# Computed mutation trials on a minibinder against a Bacillales phosphoesterase

The target is a phosphoesterase from Bacillales; the sequence shown may be one domain of it.

Target sequence: MPKVLIVSDSHGLTEEVQTVKERHKDEVDAMIHCGDSELDFDAEEMKDYQKVRGNCDFDDRYPEDIDLEVAGMKFLATHGHLYRIKTTLMPLSYRAEEVGADIVCFGHSHMAAAEKVDNRLFINPGSIRLPRGITEKTYAIASWNGKSDVKVEFFNVEGELIPSMTVETSLQAEE

Starting binder sequence: MRERLSKQVQRHIERIEKLLEKLKNEEYVKKYDEFLENIDEMNEDEALSVAADLLDLFEEDYYFNQ

Everything said here about structure and binding rests on computational prediction, not on measurement.

## Trial 1: Arg15→Phe with Asp56→Lys

The starting sequence is the first working design. Binder Arg15, on helix 1, lies against target Phe58. Binder Asp56, on helix 3, forms a salt bridge with target Lys86, packs against Lys86 and His108, and hydrogen-bonds to His108. The predicted binding call for the pair is a large loss, and the working design stays as it is. The model no longer places the binder with confidence, so no new contacts can be read. A likely contributor is Lys56, which would set a positive charge against Lys86, but the two mutations are not separated.

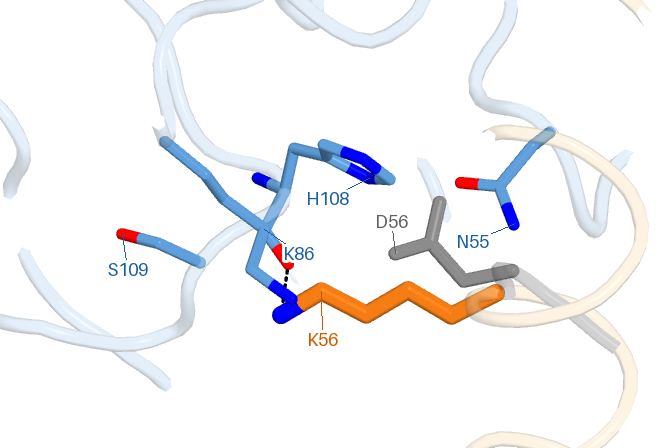
Close-up of Asp56→Lys with target residues Asn55, Lys86, His108 and Ser109; the old side chain is gray, the new one orange and the target blue. In every panel, a dashed line is a polar contact in that particular model; the text goes by what most predictions agree on, which may be fewer bonds.

## Trial 2: Phe64→Arg

Phe64, near the end of binder helix 3, packs on target Leu82 and Arg84. When arginine replaces it, predicted contact with the target should persist at about the same overall strength; the mutation is not carried forward. Arg64 itself finds no lasting partner on the target. A positive charge next to Arg84 is an unpromising match, yet the prediction hardly changes, which suggests that this aromatic contact contributes little.

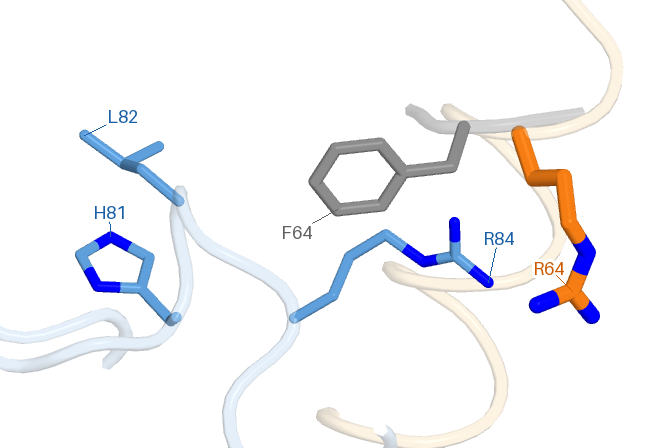
Close-up of Phe64→Arg with target residues His81, Leu82 and Arg84.

## Trial 3: Leu48→Ser with Leu55→Ala

Both leucines are on binder helix 3. Leu48 packs on target Leu130, while Leu55 only grazes Cys56. With the working design as the point of comparison, the predicted outcome for the pair is a loss, and a large one. The working design is kept. The binder's placement becomes uncertain, leaving no contacts to interpret. Serine is smaller and more polar than leucine and probably covers Leu130 poorly, though Leu55→Ala may share the blame.

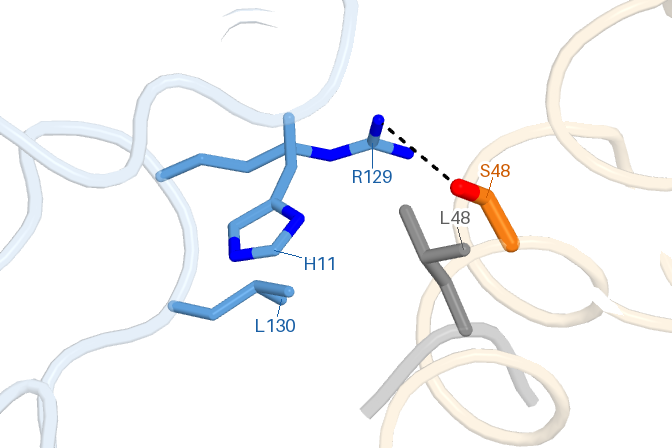
Close-up of Leu48→Ser with target residues His11, Arg129 and Leu130.

## Trial 4: Glu59→Ser

Glu59, on binder helix 3, sits at the margin of the interface and makes only slight contact with target Asn55. Glu59→Ser in the binder is predicted to be on par with the working design, which remains unchanged. Ser59 has no steady contact with the target. Since the glutamate had little to lose here, the flat result is unsurprising.

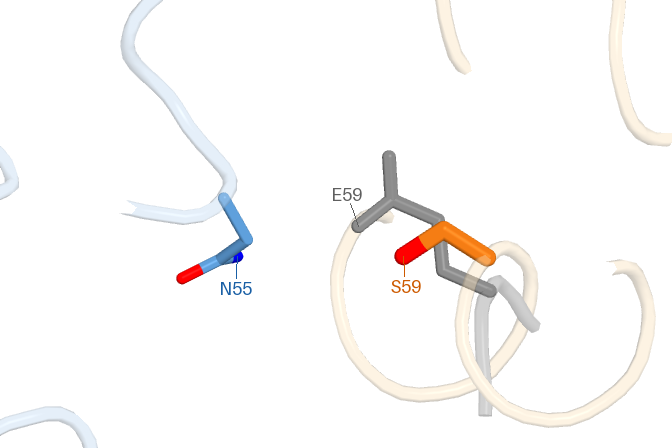
Close-up of Glu59→Ser with target residue Asn55.

## Trial 5: Met1→Gly with Asp45→Glu

Met1, in the loop at the binder's start, has no steady target contact. Asp45, on helix 3, forms a salt bridge with target Arg129 and packs on Leu130. Our model suggests that the pair enhances recognition of the target by a plain margin, and both mutations enter the working design. Glu45 now forms salt bridges with both Arg129 and Lys137, and binder Glu60 gains a hydrogen bond to target His108. Gly1 still touches nothing steadily. The longer acidic side chain probably helps by serving two positive residues, but the trial does not isolate it from Met1→Gly.

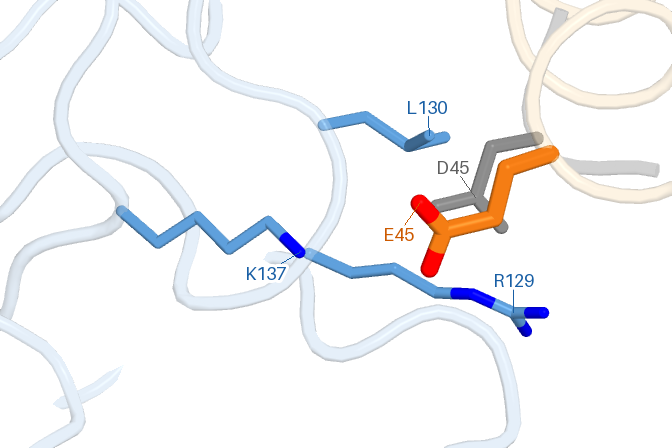
Close-up of Asp45→Glu with target residues Arg129, Leu130 and Lys137.

## Trial 6: Arg15→Met with Glu59→Thr

In the new working design, Arg15 hydrogen-bonds to the backbone of target Asn55 as well as packing on Phe58, and Glu59 hydrogen-bonds to Asn55. The predicted binding call for this pair is a loss, so neither mutation is kept. Met15 still packs on Phe58 but has lost the hydrogen bond, and Thr59 scarcely meets Asn55. Farther away, Glu45 loses its salt bridge with Lys137. The likely reason is that neither replacement keeps its predecessor's polar link to Asn55; the share of each is unknown.

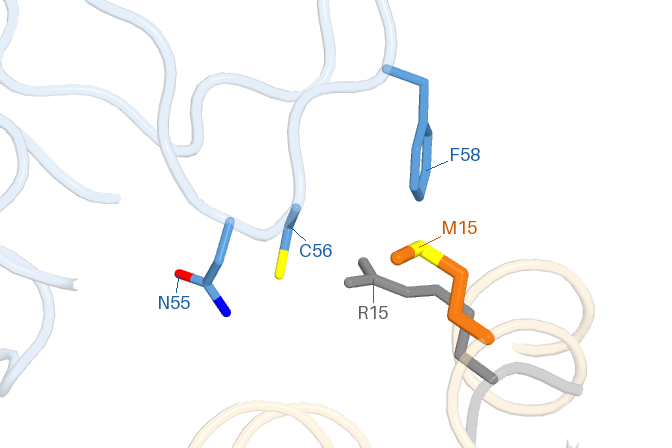
Close-up of Arg15→Met with target residues Asn55, Cys56 and Phe58.

## Trial 7: Leu48→Glu with Glu60→Asp

Leu48 now packs on target Arg129 and Leu130, and Glu60 hydrogen-bonds to His108. When both mutations are applied, contact with the target is predicted to weaken severely. The working design stands. No confident arrangement of the complex remains from which to read contacts. A charged glutamate is probably a poor substitute for leucine against Leu130, even with Arg129 nearby, although Glu60→Asp cannot be excluded as a contributor.

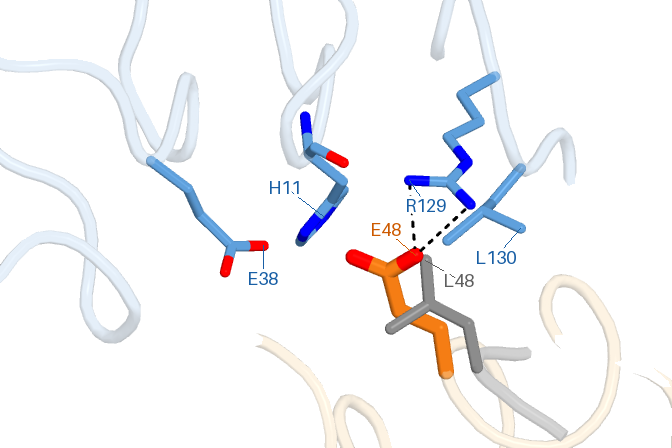
Close-up of Leu48→Glu with target residues His11, Glu38, Arg129 and Leu130.

## Trial 8: Arg15→His with Glu60→Asp

Arg15 again starts with its hydrogen bond to the Asn55 backbone and its packing on Phe58, and Glu60 with its hydrogen bond to His108. Measured against the working design, the predicted outcome is a loss, and the pair is dropped. His15 keeps the packing on Phe58 but not the hydrogen bond, while Asp60 makes no steady contact. Glu45 also loses Lys137. Histidine is shorter than arginine, which may explain the missing bond, but the two mutations remain entangled.

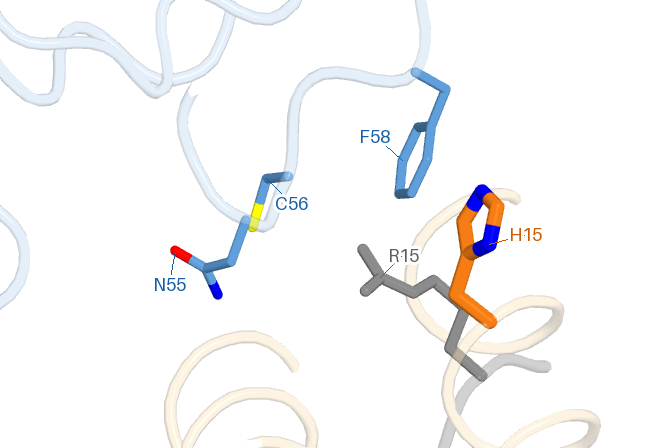
Close-up of Arg15→His with target residues Asn55, Cys56 and Phe58.

## Trial 9: Ser49→Asp

Ser49, on binder helix 3, hydrogen-bonds to target Arg132 through both its side chain and its backbone. Ser49→Asp in the binder is likely to give a poorer binder than the working design, by prediction, and serine is retained. Asp49 gains a salt bridge with Arg132 and packs on Leu130. Elsewhere, however, Arg15 loses its hydrogen bond to Asn55, Glu45 its salt bridge with Lys137, and Asp56 its packing on Lys86. The added charge suits Arg132, so the loss more likely reflects those missing contacts.

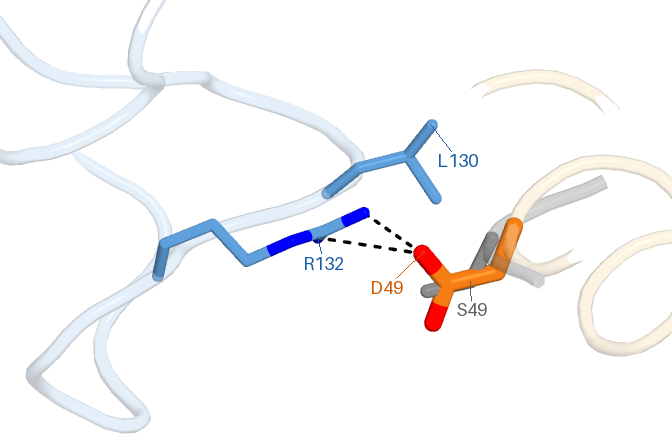
Close-up of Ser49→Asp with target residues Leu130 and Arg132.

## Trial 10: Lys18→Arg

Lys18, on binder helix 1, has no steady contact with the target. Our model suggests that the mutation leaves recognition of the target about the same, and the working design does not change. Arg18 is equally without a partner. The modelled complex does lose the packing of Asp56 on Lys86 and the hydrogen bond from Glu60 to His108, but with little apparent cost. Exchanging one positive side chain for another away from the target would be expected to matter little.

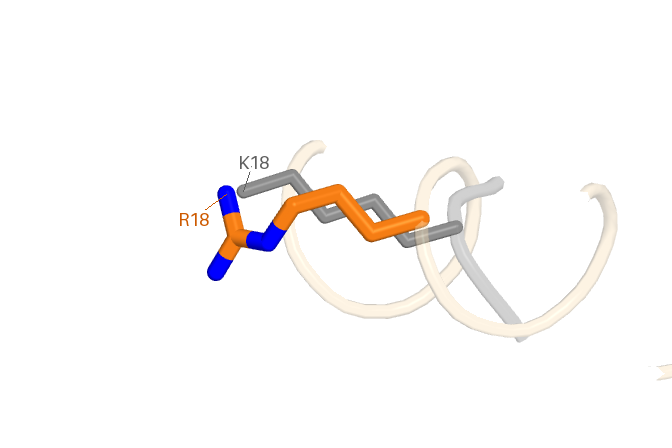
Close-up of Lys18→Arg, with no target residue close enough to be drawn.

## Trial 11: Gln8→Met with Glu59→Arg

Gln8, on binder helix 1, hydrogen-bonds to target Glu38, Arg129 and the backbone of His11, and packs on Glu38. Glu59 hydrogen-bonds to Asn55. The predicted binding call for the pair is a large loss, and both original residues stay. The binder is no longer confidently placed. Methionine's side chain cannot replace glutamine's hydrogen bonds, a probable reason for at least part of the drop; the effect of Arg59 is not resolved.

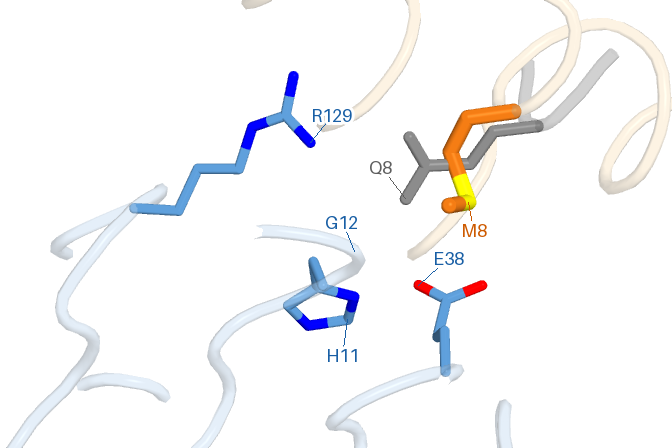
Close-up of Gln8→Met with target residues His11, Gly12, Glu38 and Arg129.

## Trial 12: Arg15→Ile with Asp56→Trp

Arg15 holds the Asn55 backbone and Phe58, as before. Asp56 has its salt bridge with and packing on Lys86, plus a hydrogen bond to His108. With these two mutations, contact with the target should weaken greatly, according to the prediction, and the working design is left alone. Again the model offers no dependable placement. Tryptophan brings bulk but no negative charge for Lys86, and isoleucine cannot make arginine's hydrogen bond. Either change could contribute.

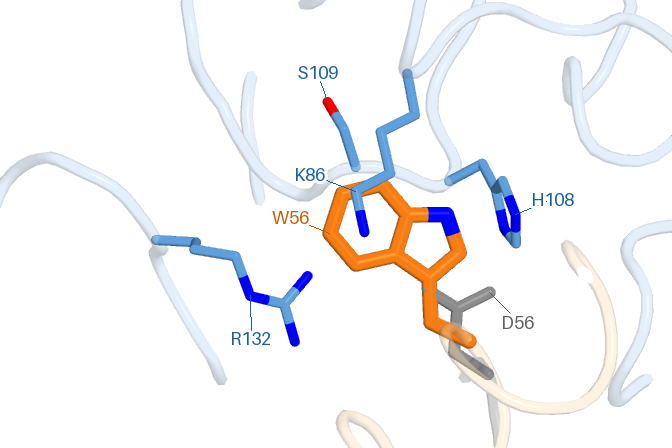
Close-up of Asp56→Trp with target residues Lys86, His108, Ser109 and Arg132.

## Trial 13: Ala52→Val

Ala52 lies on binder helix 3, between the contact residues Ser49 and Asp53, but has no steady target contact of its own. With the working design as the comparison, the predicted outcome is a gain, and a large one; valine is carried forward. Val52 packs on target His11. Asp56 gains a hydrogen bond to Asn55, while both Asp56 and Glu60 lose theirs to His108. The extra nonpolar bulk probably fills space beside His11 that alanine leaves open.

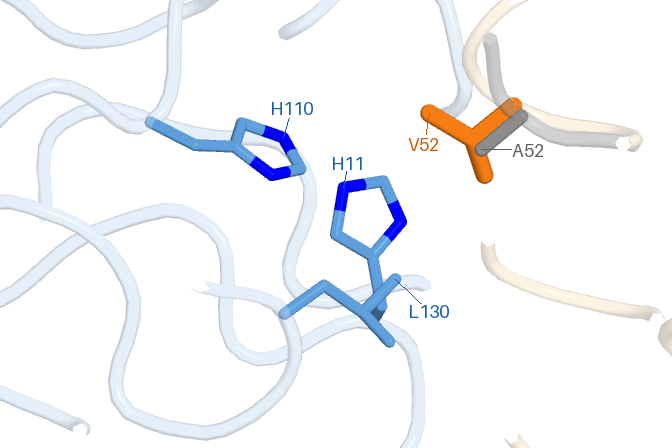
Close-up of Ala52→Val with target residues His11, His110 and Leu130.

## Trial 14: Asp53→Asn with Phe64→Asn

Asp53, on binder helix 3, forms a salt bridge with target Arg132, and Phe64 packs on Leu82 and Arg84. The double mutant is likely a poorer binder than the working design, by prediction, and is set aside. Asn53 makes only faint contact with Lys86 and Arg132; Asn64 keeps Arg84 but loses Leu82. Losing the negative charge opposite Arg132 is the likelier cause, since Phe64→Arg made little difference in the starting design, but this is not proof.

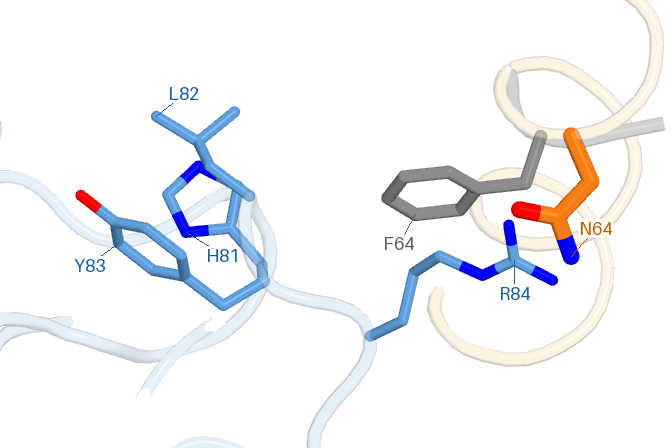
Close-up of Phe64→Asn with target residues His81, Leu82, Tyr83 and Arg84.

## Trial 15: Leu55→Ile with Glu59→Thr

Leu55 lightly touches target Cys56, and Glu59 hydrogen-bonds to Asn55. Our model suggests that this pair hinders recognition of the target, so the working design is unchanged. Ile55 now lightly meets Asn55, and Thr59 has no steady contact. Glu45 exchanges its salt bridge with Lys137 for packing on Arg129. The lost polar contacts may account for the decline, without showing which mutation is responsible.

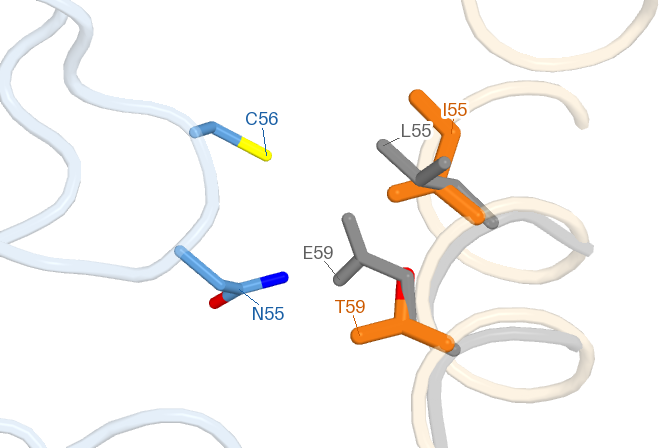
Close-up of Leu55→Ile and Glu59→Thr with target residues Asn55 and Cys56.

## Trial 16: Ala47→Arg

Ala47, on binder helix 3, has no steady contact with the target. The predicted binding call is no real change, and alanine stays. Arg47 does not find a target partner either, so its added size and charge appear to go unused.

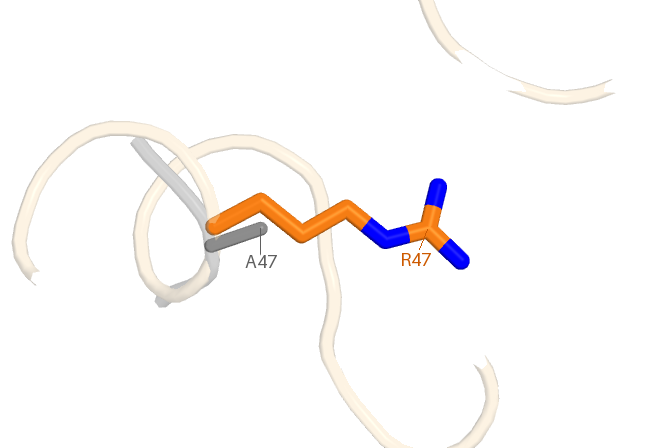
Close-up of Ala47→Arg, with no target residue close enough to be drawn.

## The final design

The best design is the one from trial 13, carrying Met1→Gly, Asp45→Glu and Ala52→Val. It is predicted to be far better than the start, with a confidently modelled interface.

Final binder sequence: GRERLSKQVQRHIERIEKLLEKLKNEEYVKKYDEFLENIDEMNEEEALSVAVDLLDLFEEDYYFNQ

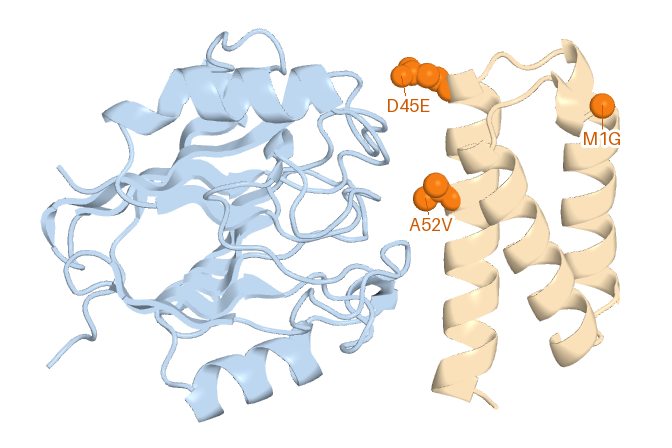
The whole final complex, with the target pale blue, the binder pale orange and the side chains that differ from the start shown as orange spheres.

## What this target wants from a binder

The predictions favor a helix 3 that combines acids with a few well-placed nonpolar residues. Position 45 suits glutamate, which can reach target Arg129 and Lys137, although its benefit was seen only alongside Met1→Gly. Acids also look right at position 53, facing Arg132, and at position 56, facing Lys86; the evidence for both comes from paired mutations. Position 49 favors a small polar serine, and the extra acid tried there is predicted to cost binding.

Position 48 appears to need a nonpolar side chain against Leu130, as both polar replacements fell in trials with large losses. Position 52 gives the clearest lesson: valine, tested alone, is predicted to improve greatly on alanine by packing on His11.

On helix 1, glutamine at position 8 and arginine at position 15 seem worth keeping for their hydrogen bonds. Packing on Phe58 alone did not rescue the Arg15 replacements, though every one was tested with a partner. Position 59 is less certain: serine was neutral in the starting design, while later losses involved other mutations too. Position 64 tolerated arginine, so its aromatic ring seems dispensable. The predictions advise against removing acids that face the target's positive residues, against polar groups over Leu130, and against expecting much from changes at positions 18 and 47, which do not touch the target.